# A nanobody against an actinomycete glutaredoxin family protein

The target was a glutaredoxin family protein from an Actinomycetes bacterium. Its site comprised a helical face near the C-terminus, a neighbouring strand and adjoining loops. All structures and outcomes described here were computed, and none was measured.

Target sequence: MTSPISITFYGRAGCHLCDETRARLESLVGNPFEFDIVEVDIESNDDLHKRYLERIPILEHGGVVLSELGATKDQLVKLMAGVASIARDDNGD

Starting nanobody: QVQLQESGGGLVQAGGSLRLSCAASGSIISDNDTGWYRQAPGKQRELVAAIFSDGNTYYANSVKGRFTISRDNAANTVYLQMNSLKPEDTAVYYCNVDEEERRYRYRLYWGQGTQVTVSS

The two are predicted to dock like this:
Amino acid sequence: MTSPISITFYGRAGCHLCDETRARLESLVGNPFEFDIVEVDIESNDDLHKRYLERIPILEHGGVVLSELGATKDQLVKLMAGVASIARDDNGD
Amino acid sequence: QVQLQESGGGLVQAGGSLRLSCAASGSIISDNDTGWYRQAPGKQRELVAAIFSDGNTYYANSVKGRFTISRDNAANTVYLQMNSLKPEDTAVYYCNVDEEERRYRYRLYWGQGTQVTVSS
Repeated sequence: MTSPISITFYGRAGCHLCDETRARLESLVGNPFEFDIVEVDIESNDDLHKRYLERIPILEHGGVVLSELGATKDQLVKLMAGVASIARDDNGD
Repeated sequence: QVQLQESGGGLVQAGGSLRLSCAASGSIISDNDTGWYRQAPGKQRELVAAIFSDGNTYYANSVKGRFTISRDNAANTVYLQMNSLKPEDTAVYYCNVDEEERRYRYRLYWGQGTQVTVSS
């Protein structure tokens, strides 16, 4: 019985760092981590654009920012491992 | 700057055990996420085990139940106990620490690696 882990990715078109980070994150789906990526275009919302433009790409899970301005693949693996370890808290059976 | 030094690698027969150590030159183990990665020839580096600042741990499925990560904050050292070793565990093992330099921006420190070779 598993709940899907959802990672929110904030970015915009024309953001090279967003493209690189997205590709790295996508490479981890099912290899080995099971998660969905929810893309949010910051240009779709004036408040998001104002708050996030200088910080994208932003990765977030459950309202908590995981990284800003991108991440290497090795760091993304450890970040996803951290999210997975919280989701599997045995004390919360 | 912080330096990480791995030790404990070597040649061991299948079914054997090794304990890897990663000593940090600065006091960064207790507050940061730490991991062990490995890279076999011709393969990409993979995360094997991690211990997070809050004490939670992660293990790759291929090593779960056989490997145990731990830390000694007073000694600035992270360990990887490797039991029931298999030839498939043969790789260079790297210690890594993620230090937050800026809000949500991290600097990754890496050791030079220690070779583990498991003979059949």

Residues were numbered sequentially along each chain, not by an antibody convention. The nanobody's framework and CDR2 lay along the target's helical stretch from Lys73 to Asp89, while CDR3 reached across to the strand from Val65 to Glu68. Each mutant was compared with the working design, the best one up to that point.

## The aromatic residues of CDR2 and CDR3

The predicted affinity conferred by D33Q with Y106H trailed far behind that of the starting design. In CDR1, Asp33 had grazed target Lys78, and in CDR3, Tyr106 had rested against target Gln75. The mutant could not be placed reliably, so the lost charge and the smaller ring could not be judged separately.

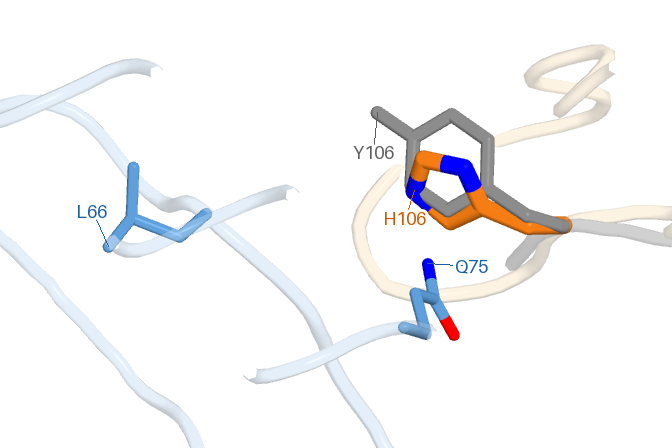
Y106H overlaid on the earlier pose near Leu66 and Gln75, with the old side chain gray, the new one orange and target residues blue. In every panel, a dashed line is a polar contact in that particular model; some don't hold up in repeat predictions, and the text doesn't count them.

F52Q with Y106M seemed to diminish modelled affinity greatly. Phe52 of CDR2 had covered target Ala81 and Gly82, whose minimal side chains leave room for a flat ring to approach the helix. Flexible side chains replaced both this ring and the one beside target Gln75, and no dependable binding mode emerged.

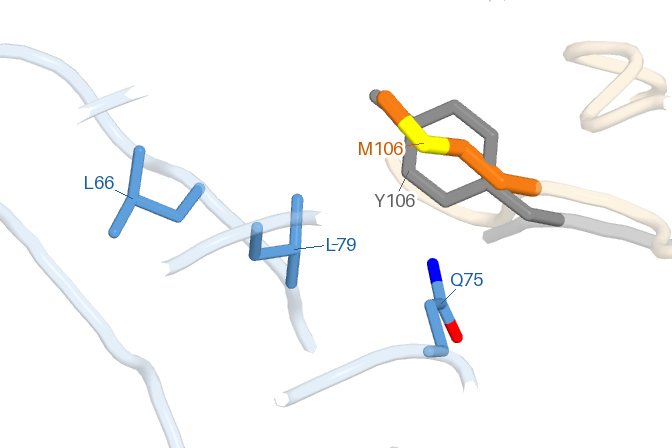
Y106M overlaid on the earlier pose near target Leu66, Gln75 and Leu79.

With F52Y, Y58S and V97I, predicted binding deteriorated sharply, and the complex was too uncertain to interpret. Tyr58 of CDR2 had lain against target Phe33 and Ala81, a nonpolar patch that serine would struggle to cover. The hydroxyl added at position 52 and the bulk added to Val97, which had skimmed target Lys78, may also have mattered.

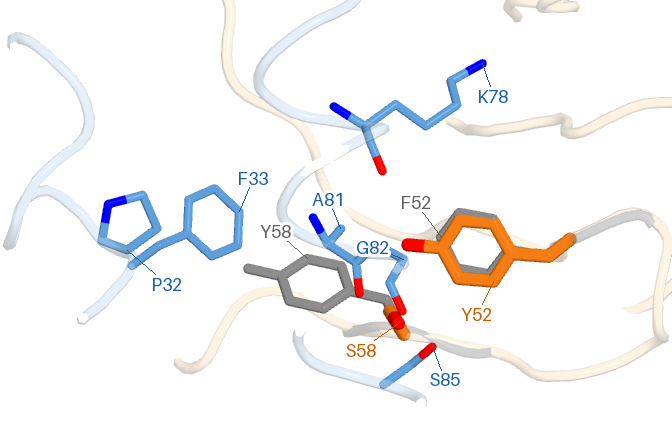
F52Y and Y58S overlaid on the earlier pose near target Phe33, Ala81 and Gly82.

In silico, G35E with F52H lowered affinity steeply and left the orientation unresolved. Gly35 of CDR1 had sat at the fringe of target Lys78. Glutamate could complement that charge but may have lacked room, while histidine offered a more polar cover for target Ala81 and Gly82. The starting design remained the working design.

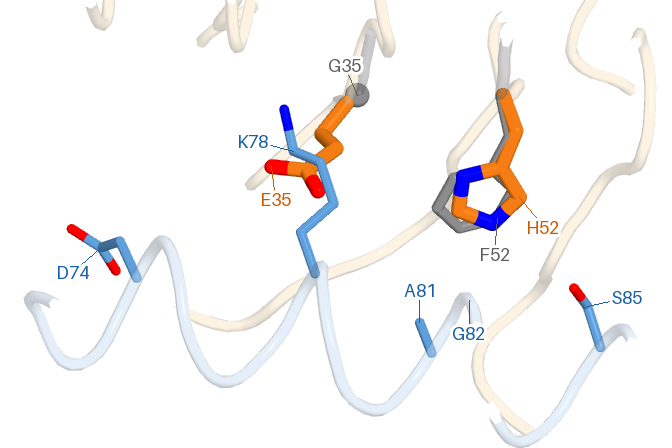
G35E and F52H overlaid on the earlier pose near target Lys78, Ala81 and Gly82.

## The strand edge and the flanks of the site

The N32S, Y104F mutant was predicted to be affinity-enhancing and became the working design. Position 32 in CDR1 had no lasting target contact before or after. In CDR3, Phe104 kept the tyrosine's packing on target Val65, Ser67 and Glu68 and its main-chain hydrogen bond with Glu68, so the hydroxyl appeared dispensable.

Elsewhere, the Asp33 backbone gained a hydrogen bond to target Lys78, Arg102 settled against target Leu69, and Leu108 reached target Asp74, while Tyr37 lost its packing on Lys78. A subtle reseating may have explained the gain, but neither substitution could be credited alone.

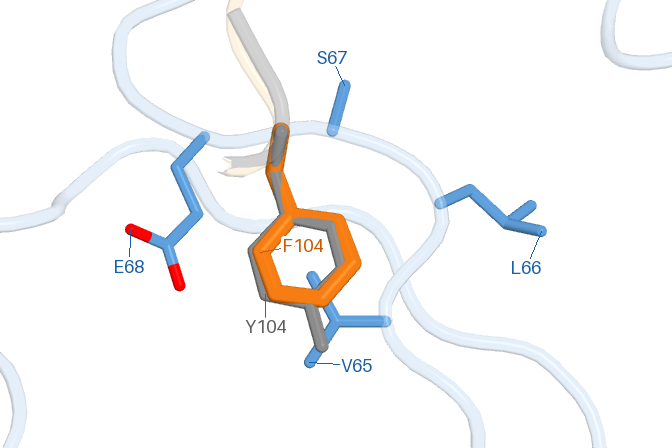
Y104F beside target Val65, Leu66, Ser67 and Glu68.

The computed affinity of I28S with L108E fell far short of the working design's, and the nanobody bound in a different orientation. Position 28 in CDR1 stayed clear of the target. Leu108 of CDR3 had nestled against target Asp74 and Gln75, whereas glutamate only brushed target Lys78. Replacing a nonpolar contact with an acid beside Asp74 plausibly disfavored the original arrangement.

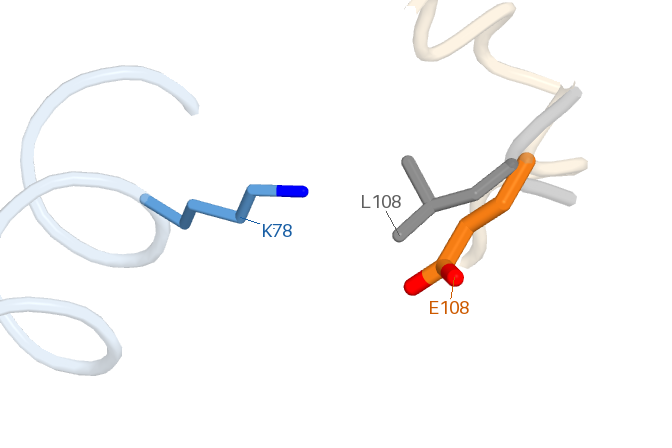
L108E near target Lys78, with the previous binder overlaid on the new pose.

N56T with R105K appeared to weaken predicted binding greatly. Asn56 of CDR2 had lightly touched target Ser85, Ile86 and Asp89, and Arg105 of CDR3 had leaned on target Leu69. Lysine retained the charge but lacked the flat guanidinium group, a possible packing surface. Without a credible model of the complex, the cause stayed open.

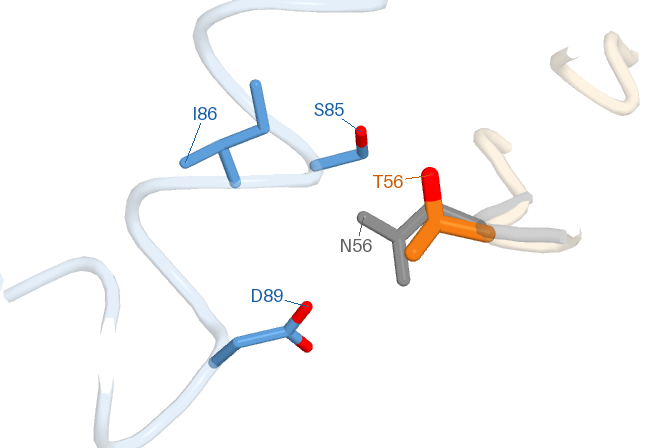
N56T overlaid on the earlier pose near target Ser85, Ile86 and Asp89.

For F52Y, R102Y and F104W, modelled binding deteriorated relative to the working design. Tyr52 hydrogen-bonded to the backbone of target Lys78 and Gly82 but no longer packed on Ala81. Trp104 kept the strand contacts and added target Leu66, while Tyr102 gave up target Leu69. The Thr57 backbone also lost its hydrogen bond to target Arg88, and Leu108 left target Asp74. The new contacts apparently did not repay these losses.

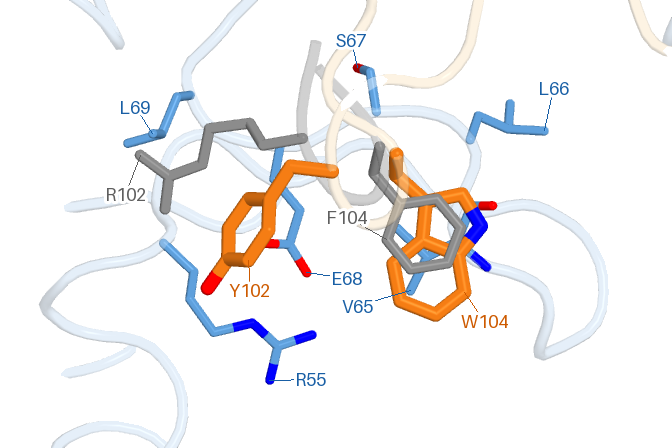
F104W and R102Y near target Arg55 and the stretch from Val65 to Leu69.

## The helical face around Lys78

In silico, Y58I with Y106F reduced affinity severely, and the nanobody found no convincing placement. Tyr106 by then only skirted target Leu66 and Gln75, whereas Tyr58 still packed on target Phe33 and Ala81. Branched isoleucine may have fitted that patch poorly, although the missing hydroxyl at position 106 could not be excluded.

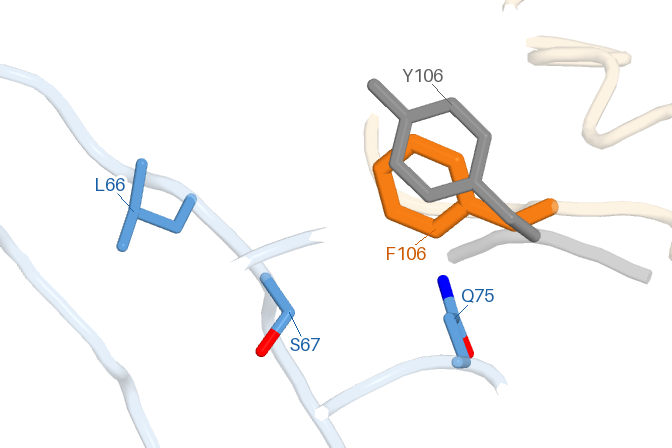
Y106F overlaid on the earlier pose near target Leu66, Ser67 and Gln75.

The D98Y, R102V mutant was computed to be strongly affinity-lowering. Asp98 of CDR3 had formed a salt bridge with target Lys78, which neutral tyrosine could not reproduce, and valine was much shorter than the arginine that had reached target Leu69. The resulting geometry was too doubtful to apportion the loss.

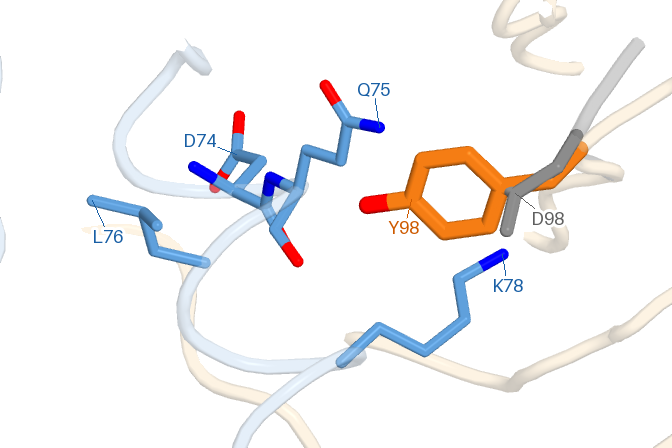
D98Y overlaid on the earlier pose near target Asp74, Gln75 and Lys78.

The expected affinity conferred by F52I with D98E lay far below that of the working design, and no trustworthy complex was obtained. Glutamate preserved the charge facing target Lys78 but lengthened its reach. Isoleucine kept the cover over target Ala81 and Gly82 nonpolar but gave up its flatness. Conserving general chemical character was apparently insufficient at one or both positions.

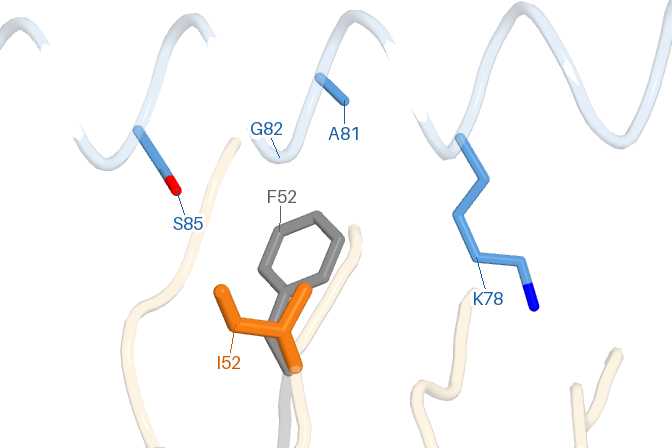
F52I overlaid on the earlier pose near target Lys78, Ala81 and Gly82.

## CDR1 and the span of CDR3

T34V, F104Y and R107T together seemed to enhance predicted affinity, and this mutant became the working design. Val34 of CDR1 grazed target Lys78 as threonine had, and the restored Tyr104 held the same strand contacts as phenylalanine. Thr107 of CDR3 came lightly against target Gln75, where arginine had made no persistent contact. Such small differences did not explain the gain, which may have involved loop conformation.

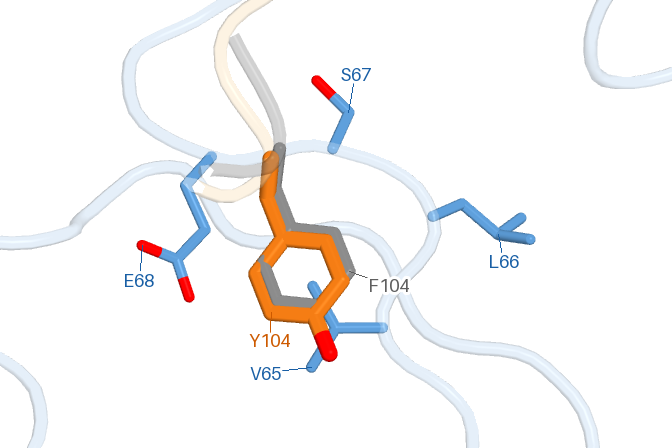
F104Y beside target Val65, Leu66, Ser67 and Glu68.

With V34T, R102Y and L108E, computed binding deteriorated greatly, and the nanobody shifted to another orientation. Thr34 lost touch with target Lys78, and Tyr102 with target Leu69. Glu108 traded the leucine's packing on target Asp74 and Gln75 for a salt bridge with Lys78, an ion pair that evidently did not make up for the lost fit.

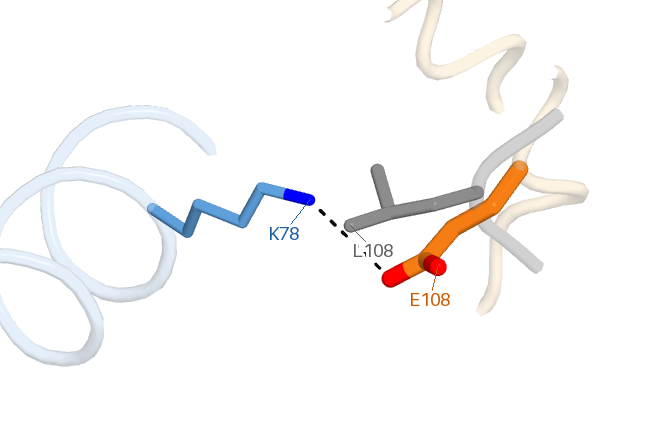
L108E near target Lys78, with the previous binder overlaid on the new pose.

In silico, R105K with L108Y lowered affinity by a wide margin. Lys105 kept only a glancing contact with target Leu69, and Tyr108 packed on target Gln75 but no longer on Asp74. Asp33 gained packing on target Lys78, yet both substituted CDR3 positions had loosened their hold, which probably counted for more.

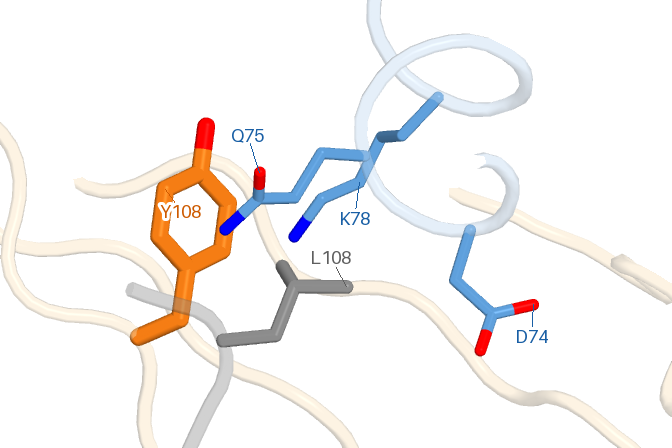
L108Y near target Asp74, Gln75 and Lys78.

The F52L, R105T, L108E mutant was predicted to be strongly affinity-lowering. Leu52 reached target Gly82 but not Ala81, while Thr105 packed on target Glu68 and Leu69. Glu108 hydrogen-bonded to target Thr72 and still met Gln75, but its carboxylate lay close to that of target Asp74. Hydrogen bonds from Gln44, Asp33 and Tyr106 to target Lys73, Lys78 and Gln75, respectively, were lost despite some new contacts. Charge repulsion was a likely contributor, though it was not isolated.

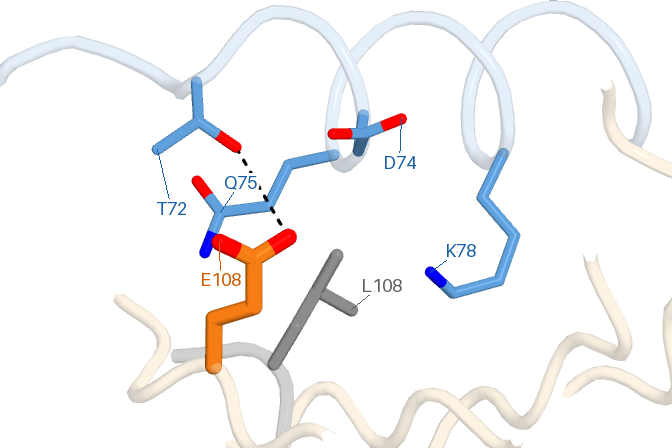
L108E among target Thr72, Asp74, Gln75 and Lys78.

## CDR2 and the C-terminal helical turns

The predicted affinity conferred by V34T, D54F and R102Y roughly equalled that of the working design, which was retained. In CDR2, Asp54 had only approached target Ile86, whereas phenylalanine packed on Gly82 and Ile86, and Asn56 gained hydrogen bonds to target Ser85. Thr34 still grazed target Lys78, and Tyr102 again lost Leu69.

The CDR2 gains may have offset that loss. Since V34T and R102Y had fared far worse alongside L108E, the comparison also pointed toward Glu108 as a liability.

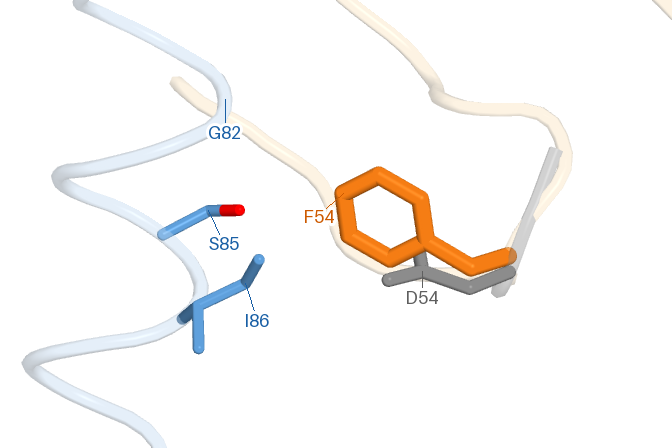
D54F beside target Gly82, Ser85 and Ile86.

F52L, Y58F and D98S together seemed to diminish modelled affinity drastically. They removed the ring over target Ala81 and Gly82, the hydroxyl of the ring on target Phe33, and the acid paired with target Lys78. No reliable arrangement remained from which to separate these effects.

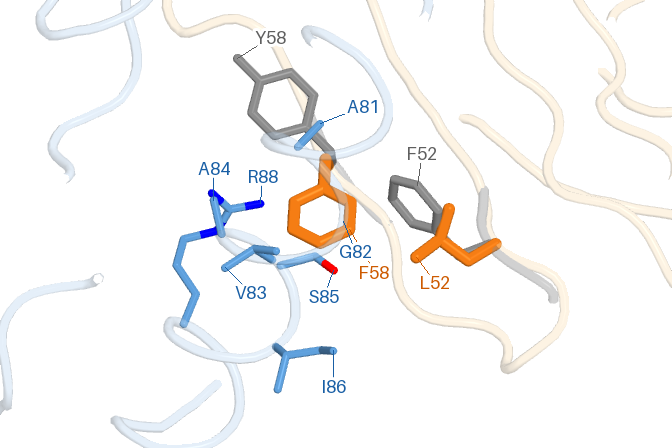
F52L and Y58F overlaid on the earlier pose near target Ala81, Gly82 and Ser85.

## What the site asked of a binder

The best design overall differed from the start by N32S, T34V and R107T, with position 104 returned to tyrosine. Its predicted binding was far better than the starting design's, and its interface was modelled with moderate confidence.

Best design: QVQLQESGGGLVQAGGSLRLSCAASGSIISDSDVGWYRQAPGKQRELVAAIFSDGNTYYANSVKGRFTISRDNAANTVYLQMNSLKPEDTAVYYCNVDEEERRYRYTLYWGQGTQVTVSS

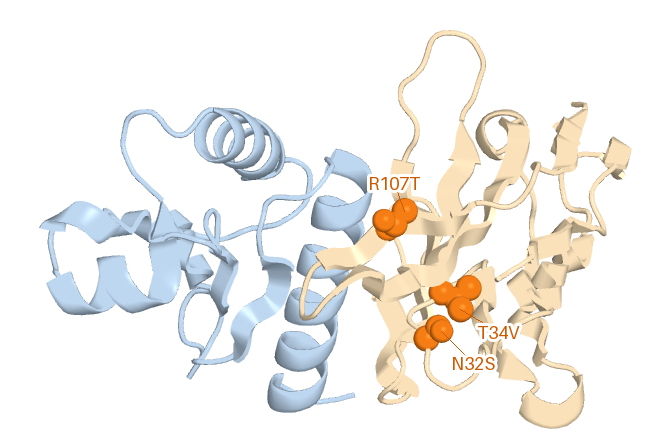
The whole final complex, with the target pale blue, the binder pale orange and side chains that differ from the start as orange spheres.

Because substitutions always came in groups, preferences at single positions remained inferences. On the helical face, the predictions favored flat rings, with Phe52 over target Ala81 and Gly82 and Tyr58 against target Phe33 and Ala81. Target Lys78 was best served by the short acid Asp98, supported by hydrogen bonds from Asn96 and the Asp33 backbone. Nonpolar Leu108 suited target Asp74 and Gln75. The unvaried framework supplied Tyr37, Arg45 and Trp110 around Asp74, Gln44 at target Lys73 and Leu47 on target Val77.

At the strand, the predictions favored tyrosine or phenylalanine at position 104, paired through its backbone with target Glu68, and arginines at 102 and 105 against target Leu69. They disfavored combinations that replaced Phe52, Tyr58, Asp98, Arg105 or Tyr106, even conservatively, and those that put a bulky ring or an acid at position 108, next to the target's own Asp74.